# Computed CDR3 and CDR2 mutations in a nanobody against the sulfurtransferase TusC

The surface of TusC covered by this nanobody (VHH) is mostly hydrophobic. Helices offer methionine, valine and phenylalanine side chains, and beside them runs a strand rich in valine and isoleucine. Charged residues sit around the edges, largely in loops. The target is TusC from a Gammaproteobacteria bacterium. All structures and all effects on binding described here are the output of a structure prediction model; none has been measured in a laboratory.

Target sequence: MRSVLYLVRRPPGLAANESIEMMLVSGVFEQPATVLFLDDGVWQLAAGQDASRVGRKDTAKALGALATYGVEALYVHAASAAARGIAPRDVTLTVDWIDDDGATRLLHGADVVITD

Starting nanobody sequence: QVQLQESGGGLVQAGGSLRLSCAASGGTLSNAIVAWFRQAPGKAREFAAGINWSSGSTDYEDSVKGRFTISRDNAKNTMYLQMNSLKPEDTAVYYCAARIQIRPPYPGQRYFELYWGKGTQVTVSS

The predicted pose of the binder on its target:
């Protein structure tokens, strides 16, 4: 079975929603996948971030659909989140927090990588 | 770098047809997944049709099945969407999107980036 890793690097917004949806389309054609949020992508996980202003409802819906489309695990790069002031209490979606070594192992170990 | 350019949008009467094109430049669509999304006024952008470039496998949103046909031309590096039996509810900006293979950071890996076009307007009058 080929391992697939989605890298979510862009912040919340209409473009970020479309990228998540394109990842879901890829899942229709591909094997189940893992998602890693890093860099500015960690902003997509912040539960209280812009919830009232920027299509948060659409973003939350897209993120919630990941499991339905065969995403097995969600990870967040802890250093990216810390650099942006995002703590575990700010994230409502179930994710595993990983350090630099963990992120490197995911990236190096994946047969297929898809990034926004 | 890679750019996606949509064309073929316009105004058409209900029941009519349009063919949209999405041309890729600055890269190849080999091993790509390419799709059409659409955004109706006041609504979120939604998937309409997709194609796996290498296998030719396709998928469609239920509301367009039987009316829309996605296809590809390898020589022109271009994807098409044939839209028949158009309805006023098909009015939207149609966006081309692609998952395109690029050089991997690690040997033996397949690495893809997501790209979006700027969109083309389709208006279906009653």

Numbering runs sequentially along each chain and does not follow an antibody scheme. In the starting model, binder CDR3 does most of the work. Its R99 pairs with target E30, Y106 covers target L107 and H108, and residues 109 to 114 run along target strand residues V112 to T115. Binder CDR1 and framework residues I33, A35, F37 and F47 rest on the helices around target M22, V25 and F29, while framework R45 forms a salt bridge with target E18.

Each mutant below is compared with the running best, which at the outset is the starting design.

## 1. A to Y at 97, F to I at 112, L to W at 114

With A to Y at position 97, F to I at position 112 and L to W at position 114, predicted affinity falls, and the running best stays. In the running best, binder F112 covers target V112 and I114, and L114 reaches target S19, M22, M23, I114 and D116. Both also form backbone hydrogen bonds with the target strand, whereas A97 only grazes target M22. The model cannot settle any of the three new side chains. The bulk of Y97 and W114 may crowd a close-fitting surface, but the mutations are not separated.

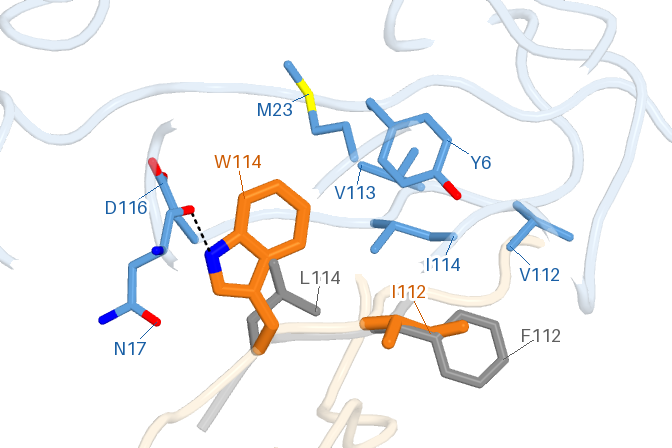
L to W at position 114 and F to I at position 112, near target M23, V112 and I114; old side chains are gray, new ones orange and target residues blue. Here and below, any dashes link polar atoms that lie close in one sampled model; the discussion ignores those that don't recur across predictions.

## 2. A to K at 97, R to I at 99, Y to N at 111

A to K at position 97, R to I at position 99 and Y to N at position 111 together give a mutant that ranks lower, so the running best is kept. Binder R99 starts with a salt bridge to target E30 and contact with I114, and binder Y111 lies against target V113 and T115. None of the replacements has a reliable modelled position. One plausible contributor is K97, which would bring a positive charge towards hydrophobic target M22.

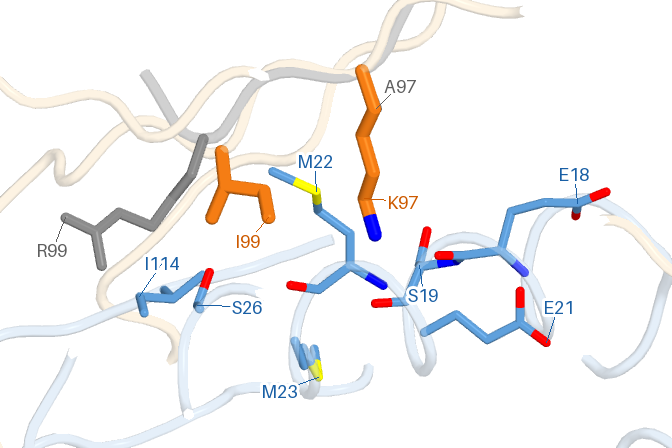
R to I at position 99 and A to K at position 97, laid onto the earlier design's pose, with target E21, M22 and I114 among the residues drawn.

## 3. Y to P at 106

Y to P at position 106 lowers predicted affinity, and the running best does not change. Binder Y106, in CDR3, rests on target L107 and H108. The position of P106 is uncertain in the model. Proline has no aromatic ring to cover these two residues, which probably accounts for at least part of the fall.

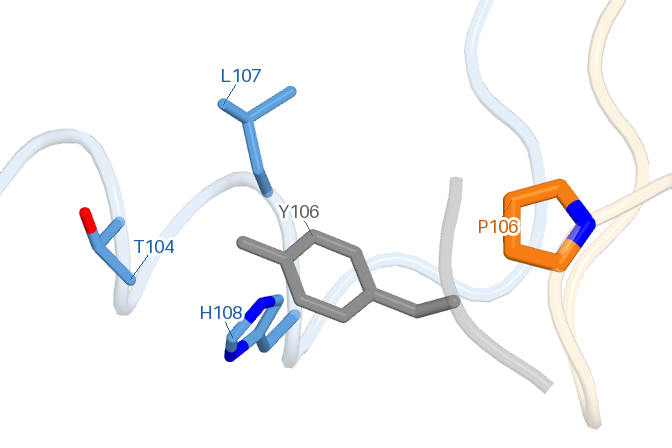
Y to P at position 106, with target T104, L107 and H108.

## 4. S to R at 57, Y to F at 106

The mutant carrying S to R at position 57 and Y to F at position 106 ranks level with the running best, which is retained. In CDR2, binder R57 keeps the contact S57 made with target F29, and its side chain adds a hydrogen bond to the backbone of target V28. In CDR3, F106 stays on target L107 and H108. This suggests that the aromatic ring at 106 matters more than its hydroxyl, although the paired mutation could hide a small effect.

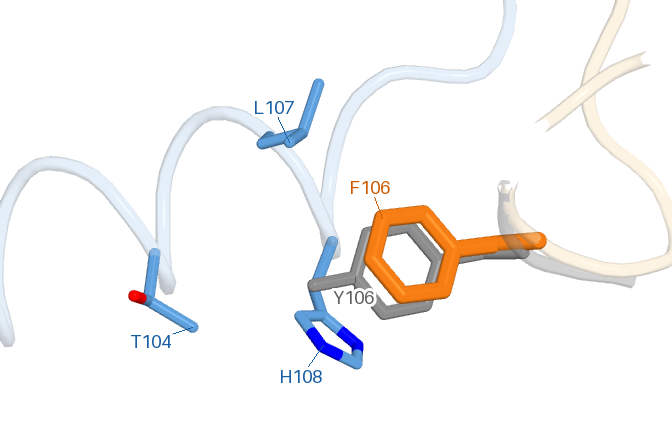
Y to F at position 106, with target T104, L107 and H108.

## 5. Q to S at 109

For Q to S at position 109, predicted affinity falls, and the running best stands. The side chain of binder Q109 hydrogen-bonds to the backbone of target L107 and A110 and also touches target V113. S109 cannot be placed with confidence. Serine is shorter, so it may be unable to maintain all of these contacts.

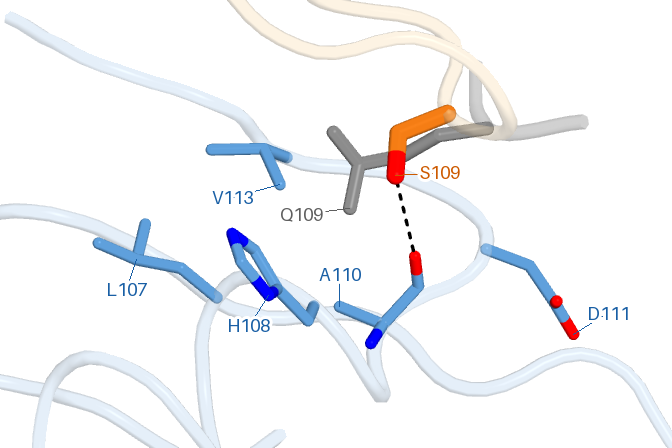
Q to S at position 109, with target L107, A110 and V113 among the residues drawn.

## 6. Y to Q at 111, F to I at 112

Y to Q at position 111 with F to I at position 112 produces a lower-ranking mutant; the running best is unchanged. The two original aromatics cover neighbouring parts of the target strand, Y111 at V113 and T115, F112 at V112 and I114. Neither replacement settles into a dependable pose. The polar amide of Q111 is probably a poor match for target V113, but the contribution of I112 cannot be separated from it.

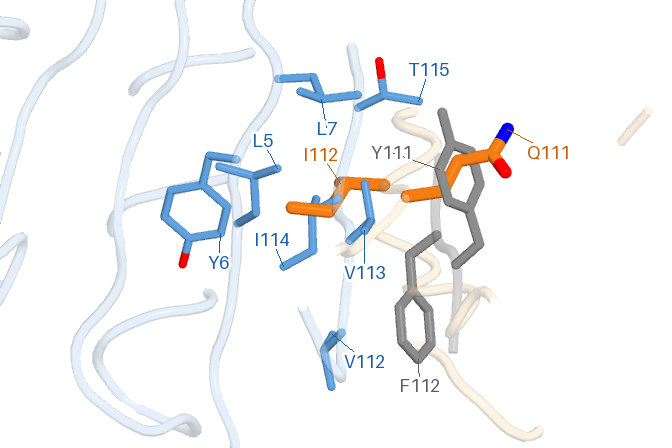
F to I at position 112 and Y to Q at position 111, laid onto the earlier design's pose, with target V112, V113, I114 and T115 among the residues drawn.

## 7. R to L at 99

R to L at position 99 raises predicted affinity, and this mutant becomes the running best. The salt bridge between binder R99 and target E30 disappears; L99 instead lies on target M22 and I114. Elsewhere, binder E113 gains a salt bridge with target R9 and P105 gains contact with L107, while I33, Q109 and L114 each lose one contact. A likely reason for the gain is that an uncharged, hydrophobic side chain suits M22 and I114 better.

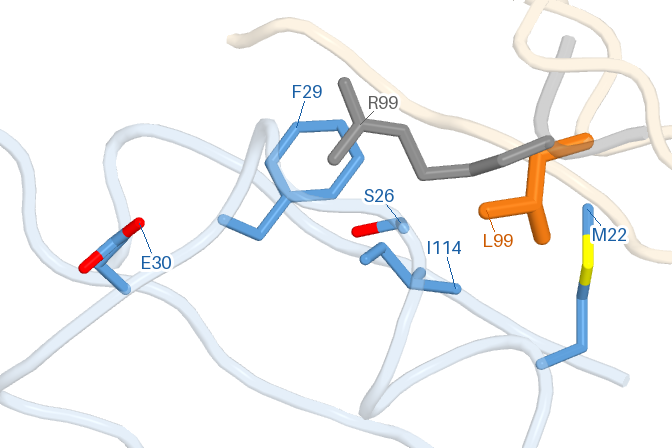
R to L at position 99, with target M22, E30 and I114 among the residues drawn.

## 8. Y to P at 111

Y to P at position 111 causes a large drop in predicted affinity, leaving the running best in place. Binder Y111 had been lying against target V113 and T115, and the model finds no trustworthy position for P111. Proline's rigidity may disturb the CDR3 stretch that follows the target strand.

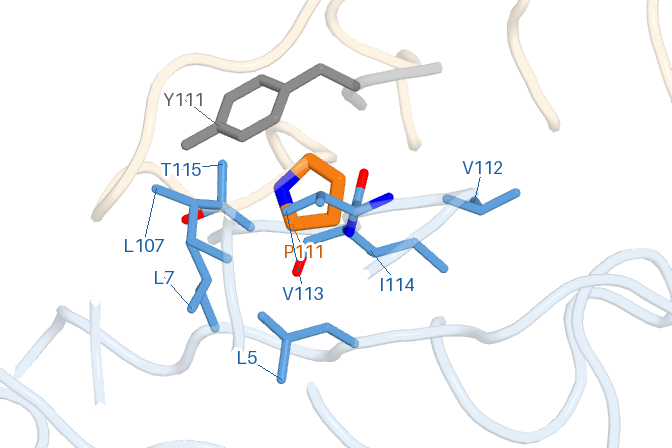
Y to P at position 111, laid onto the earlier design's pose, with target V113 and T115 among the residues drawn.

## 9. Q to S at 109, E to Q at 113

Q to S at position 109 and E to Q at position 113 leave predicted affinity essentially unchanged, so the running best is not replaced. Binder S109 keeps a side-chain hydrogen bond to the backbone of target A110 but loses the one to L107. Q113 gives up the salt bridge with target R9, stays against T115 and gains a side-chain hydrogen bond to the backbone of D116. These losses and gains may roughly cancel. The result also shows that S109 can be tolerated in this context.

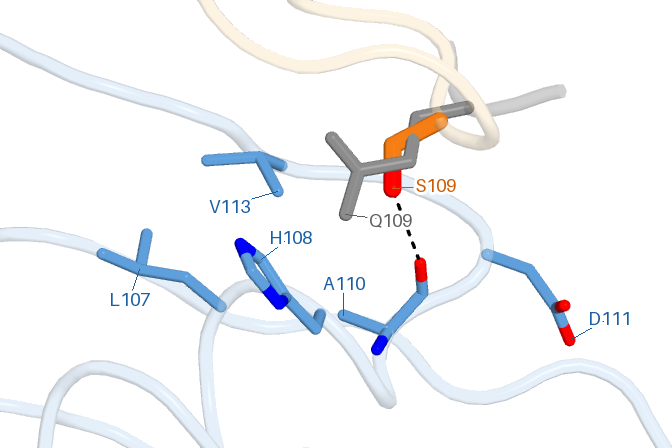
Q to S at position 109, with target L107, A110 and V113 among the residues drawn.

## 10. Y to D at 111

Y to D at position 111 makes the mutant rank far lower, and the running best remains. The aromatic contact with target V113 and T115 gives way to a side chain the model cannot place securely. Aspartate probably fails here because it sets a negative charge beside hydrophobic V113.

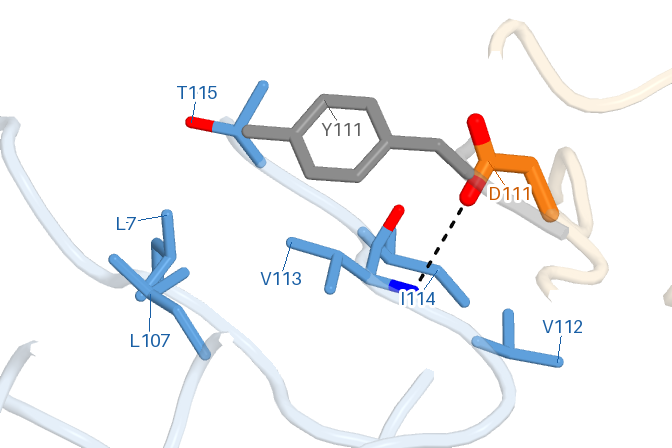
Y to D at position 111, with target V113 and T115 among the residues drawn.

## 11. Y to P at 106, E to D at 113

Predicted affinity falls steeply with Y to P at position 106 and E to D at position 113, and the running best is kept. Binder Y106 had covered target L107 and H108, while E113 paired with target R9 and touched T115. Both new residues are poorly defined in the model. Loss of the ring at 106 is a likely contributor, since the same mutation alone also ranks lower in the starting design; the part played by D113 is unknown.

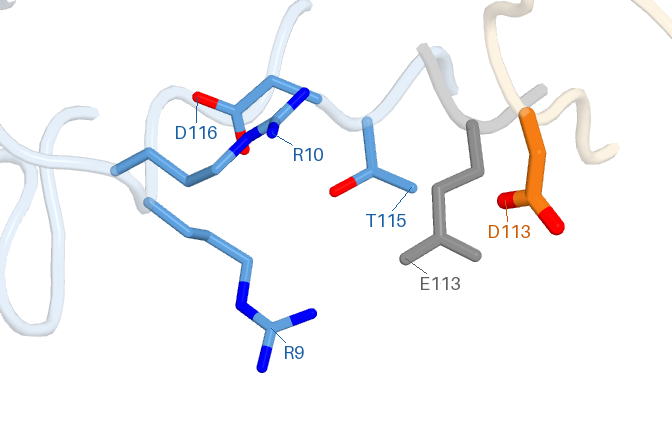
E to D at position 113, with target R9, R10, T115 and D116.

## 12. N to D at 52, L to P at 114

The mutant with N to D at position 52 and L to P at position 114 ranks higher and becomes the running best. Binder N52, in CDR2, had no lasting contact; D52 forms a salt bridge with target R2. In CDR3, P114 keeps contact with target M22 and gains T115 and D116, but loses S19 and the backbone hydrogen bond to T115. Framework F37 also gains contact with target L24 and V25. The new pairing of opposite charges may help, though the benefit cannot be assigned to either mutation alone.

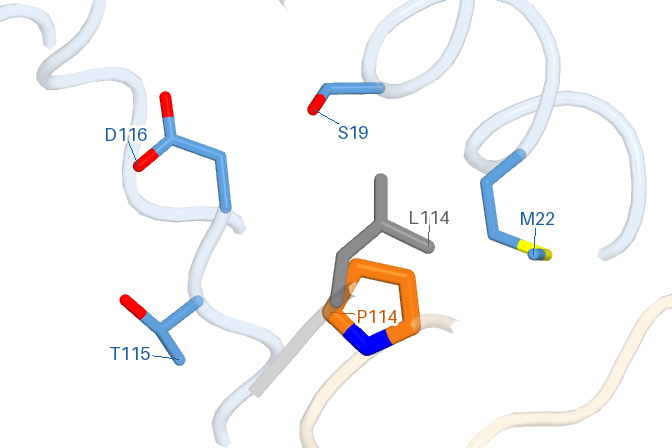
L to P at position 114, with target S19, M22, T115 and D116.

## 13. D to Y at 59, L to I at 99, Y to W at 115

D to Y at position 59, L to I at position 99 and Y to W at position 115 together sharply reduce predicted affinity; the running best stays. Yet much of the modelled interface survives. Binder Y59 exchanges target G27 for F29 while keeping V28, and I99 still lies on M22 and I114. W115 loses only the faint contact Y115 had with M22, and framework F37 and F47 lose L24. These modest changes do not explain so large a fall.

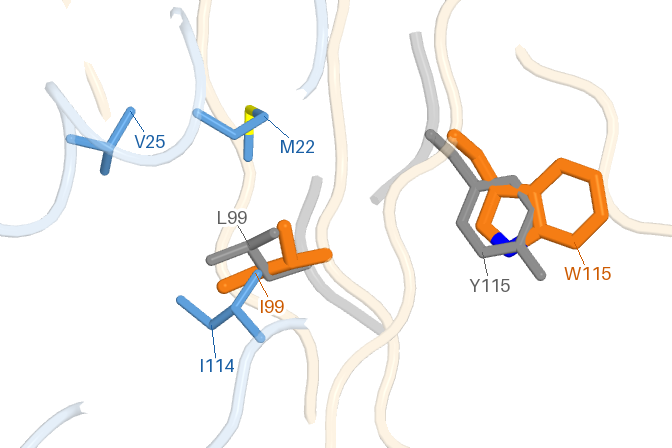
L to I at position 99 and Y to W at position 115, with target M22, V25 and I114.

## 14. D to I at 52, L to I at 99, Y to Q at 106

With D to I at position 52, L to I at position 99 and Y to Q at position 106, the mutant ranks far lower, and the running best holds. All three new side chains lack a convincing position. Binder D52 had paired with target R2, L99 had covered M22 and I114, and Y106 had rested on L107 and H108. Uncharged I52 cannot replace the salt bridge, which is one likely cost among several possible ones.

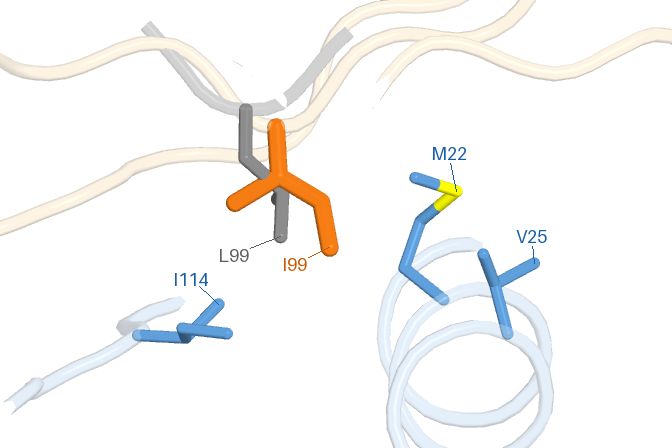
L to I at position 99, with target M22, V25 and I114.

## 15. R to F at 110, Y to A at 111, Y to Q at 115

R to F at position 110, Y to A at position 111 and Y to Q at position 115 raise predicted affinity, giving a new running best. Binder R110 had placed a positive charge close to target R2. F110 removes it and keeps the backbone hydrogen bonds with target D111 and V113. A111 retains only a trace of contact with V113, and Q115 makes no lasting contact. Relief of the like charges is a reasonable explanation, but the three mutations are not tested separately.

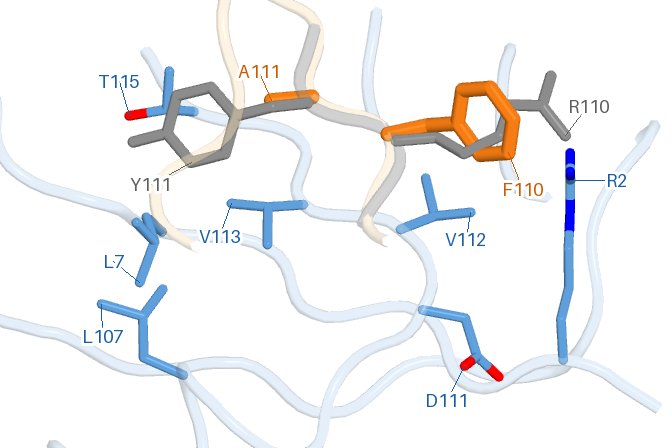
R to F at position 110 and Y to A at position 111, with target R2, D111, V113 and T115 among the residues drawn.

## 16. D to N at 52, F to R at 110, A to I at 111

D to N at position 52, F to R at position 110 and A to I at position 111 send predicted affinity down by a large margin, and the running best survives. Binder N52 still touches target F29, and I111 makes fuller contact with V113. R110 keeps the backbone hydrogen bonds but again brings a positive charge near target R2, while framework W116 loses its side-chain hydrogen bond to the backbone of E18. The returning like charge probably contributes.

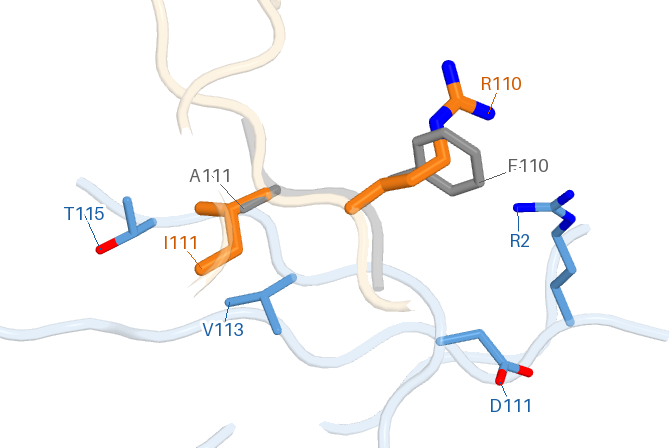
F to R at position 110 and A to I at position 111, with target R2, D111, V113 and T115.

## 17. D to M at 52, P to D at 105, G to S at 108

D to M at position 52, P to D at position 105 and G to S at position 108 yield a much lower-ranking mutant, so the running best is unchanged. Binder D52 had touched target F29, P105 had only brushed L107, and G108 had no lasting contact. The model is unsure of all three replacements. D105 may be unfavorable because it brings a charge towards hydrophobic L107, but the combination hides each mutation's share.

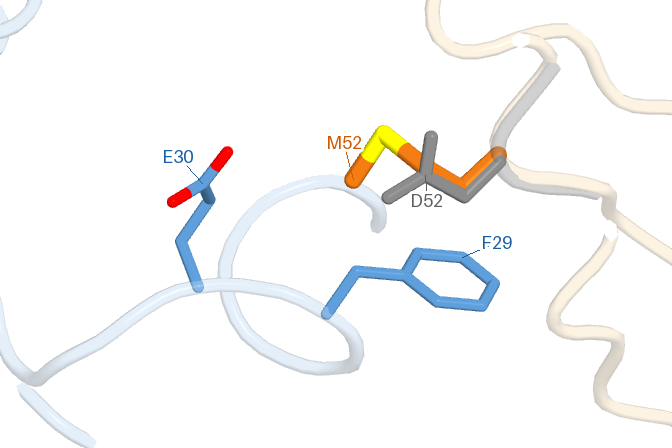
D to M at position 52, laid onto the earlier design's pose, with target F29 and E30.

## The overall best design

The overall best is the mutant from section 15. It carries D52, L99, F110, A111, P114 and Q115, and its predicted affinity is far above that of the starting design. The model is confident of its interface.

Final nanobody sequence: QVQLQESGGGLVQAGGSLRLSCAASGGTLSNAIVAWFRQAPGKAREFAAGIDWSSGSTDYEDSVKGRFTISRDNAKNTMYLQMNSLKPEDTAVYYCAALIQIRPPYPGQFAFEPQWGKGTQVTVSS

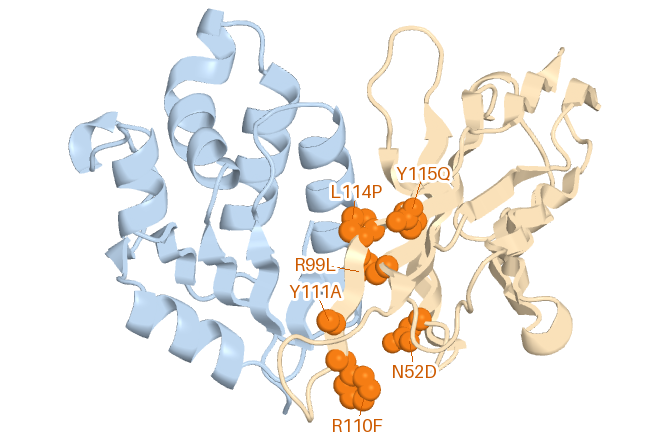
The whole final complex, with the target pale blue, the binder pale orange and the side chains that differ from the start shown as orange spheres.

## What this target wants from a binder

The predictions favor a hydrophobic center with polar contacts around it. Binder position 99 is the clearest case: leucine, facing target M22 and I114, is predicted to be better than arginine even at the cost of a salt bridge. Isoleucine there appears only in losing combinations, so its own effect is unknown.

Position 106 favors an aromatic side chain over target L107 and H108. Phenylalanine appears to serve as well as tyrosine, while proline is unfavorable. At 109, glutamine is the safer choice for reaching the backbone of target L107 and A110; serine's effect depends on the rest of the design.

Position 111, beside target V113, tolerates alanine in the best design, but proline and aspartate are each strongly disfavored. At 112, phenylalanine is worth keeping over target V112 and I114, though isoleucine was only tried alongside other mutations.

Three further preferences are less certain because they rest on combined mutations. Position 110 seems better without a positive charge near target R2. Position 114 accepts proline against target M22. Position 52 seems to favor aspartate, although its salt bridge with target R2 is not among the final contacts, where it touches F29 instead.

The main things to avoid are charge against the hydrophobic patches, like charge beside target R2, and proline at 106 or 111.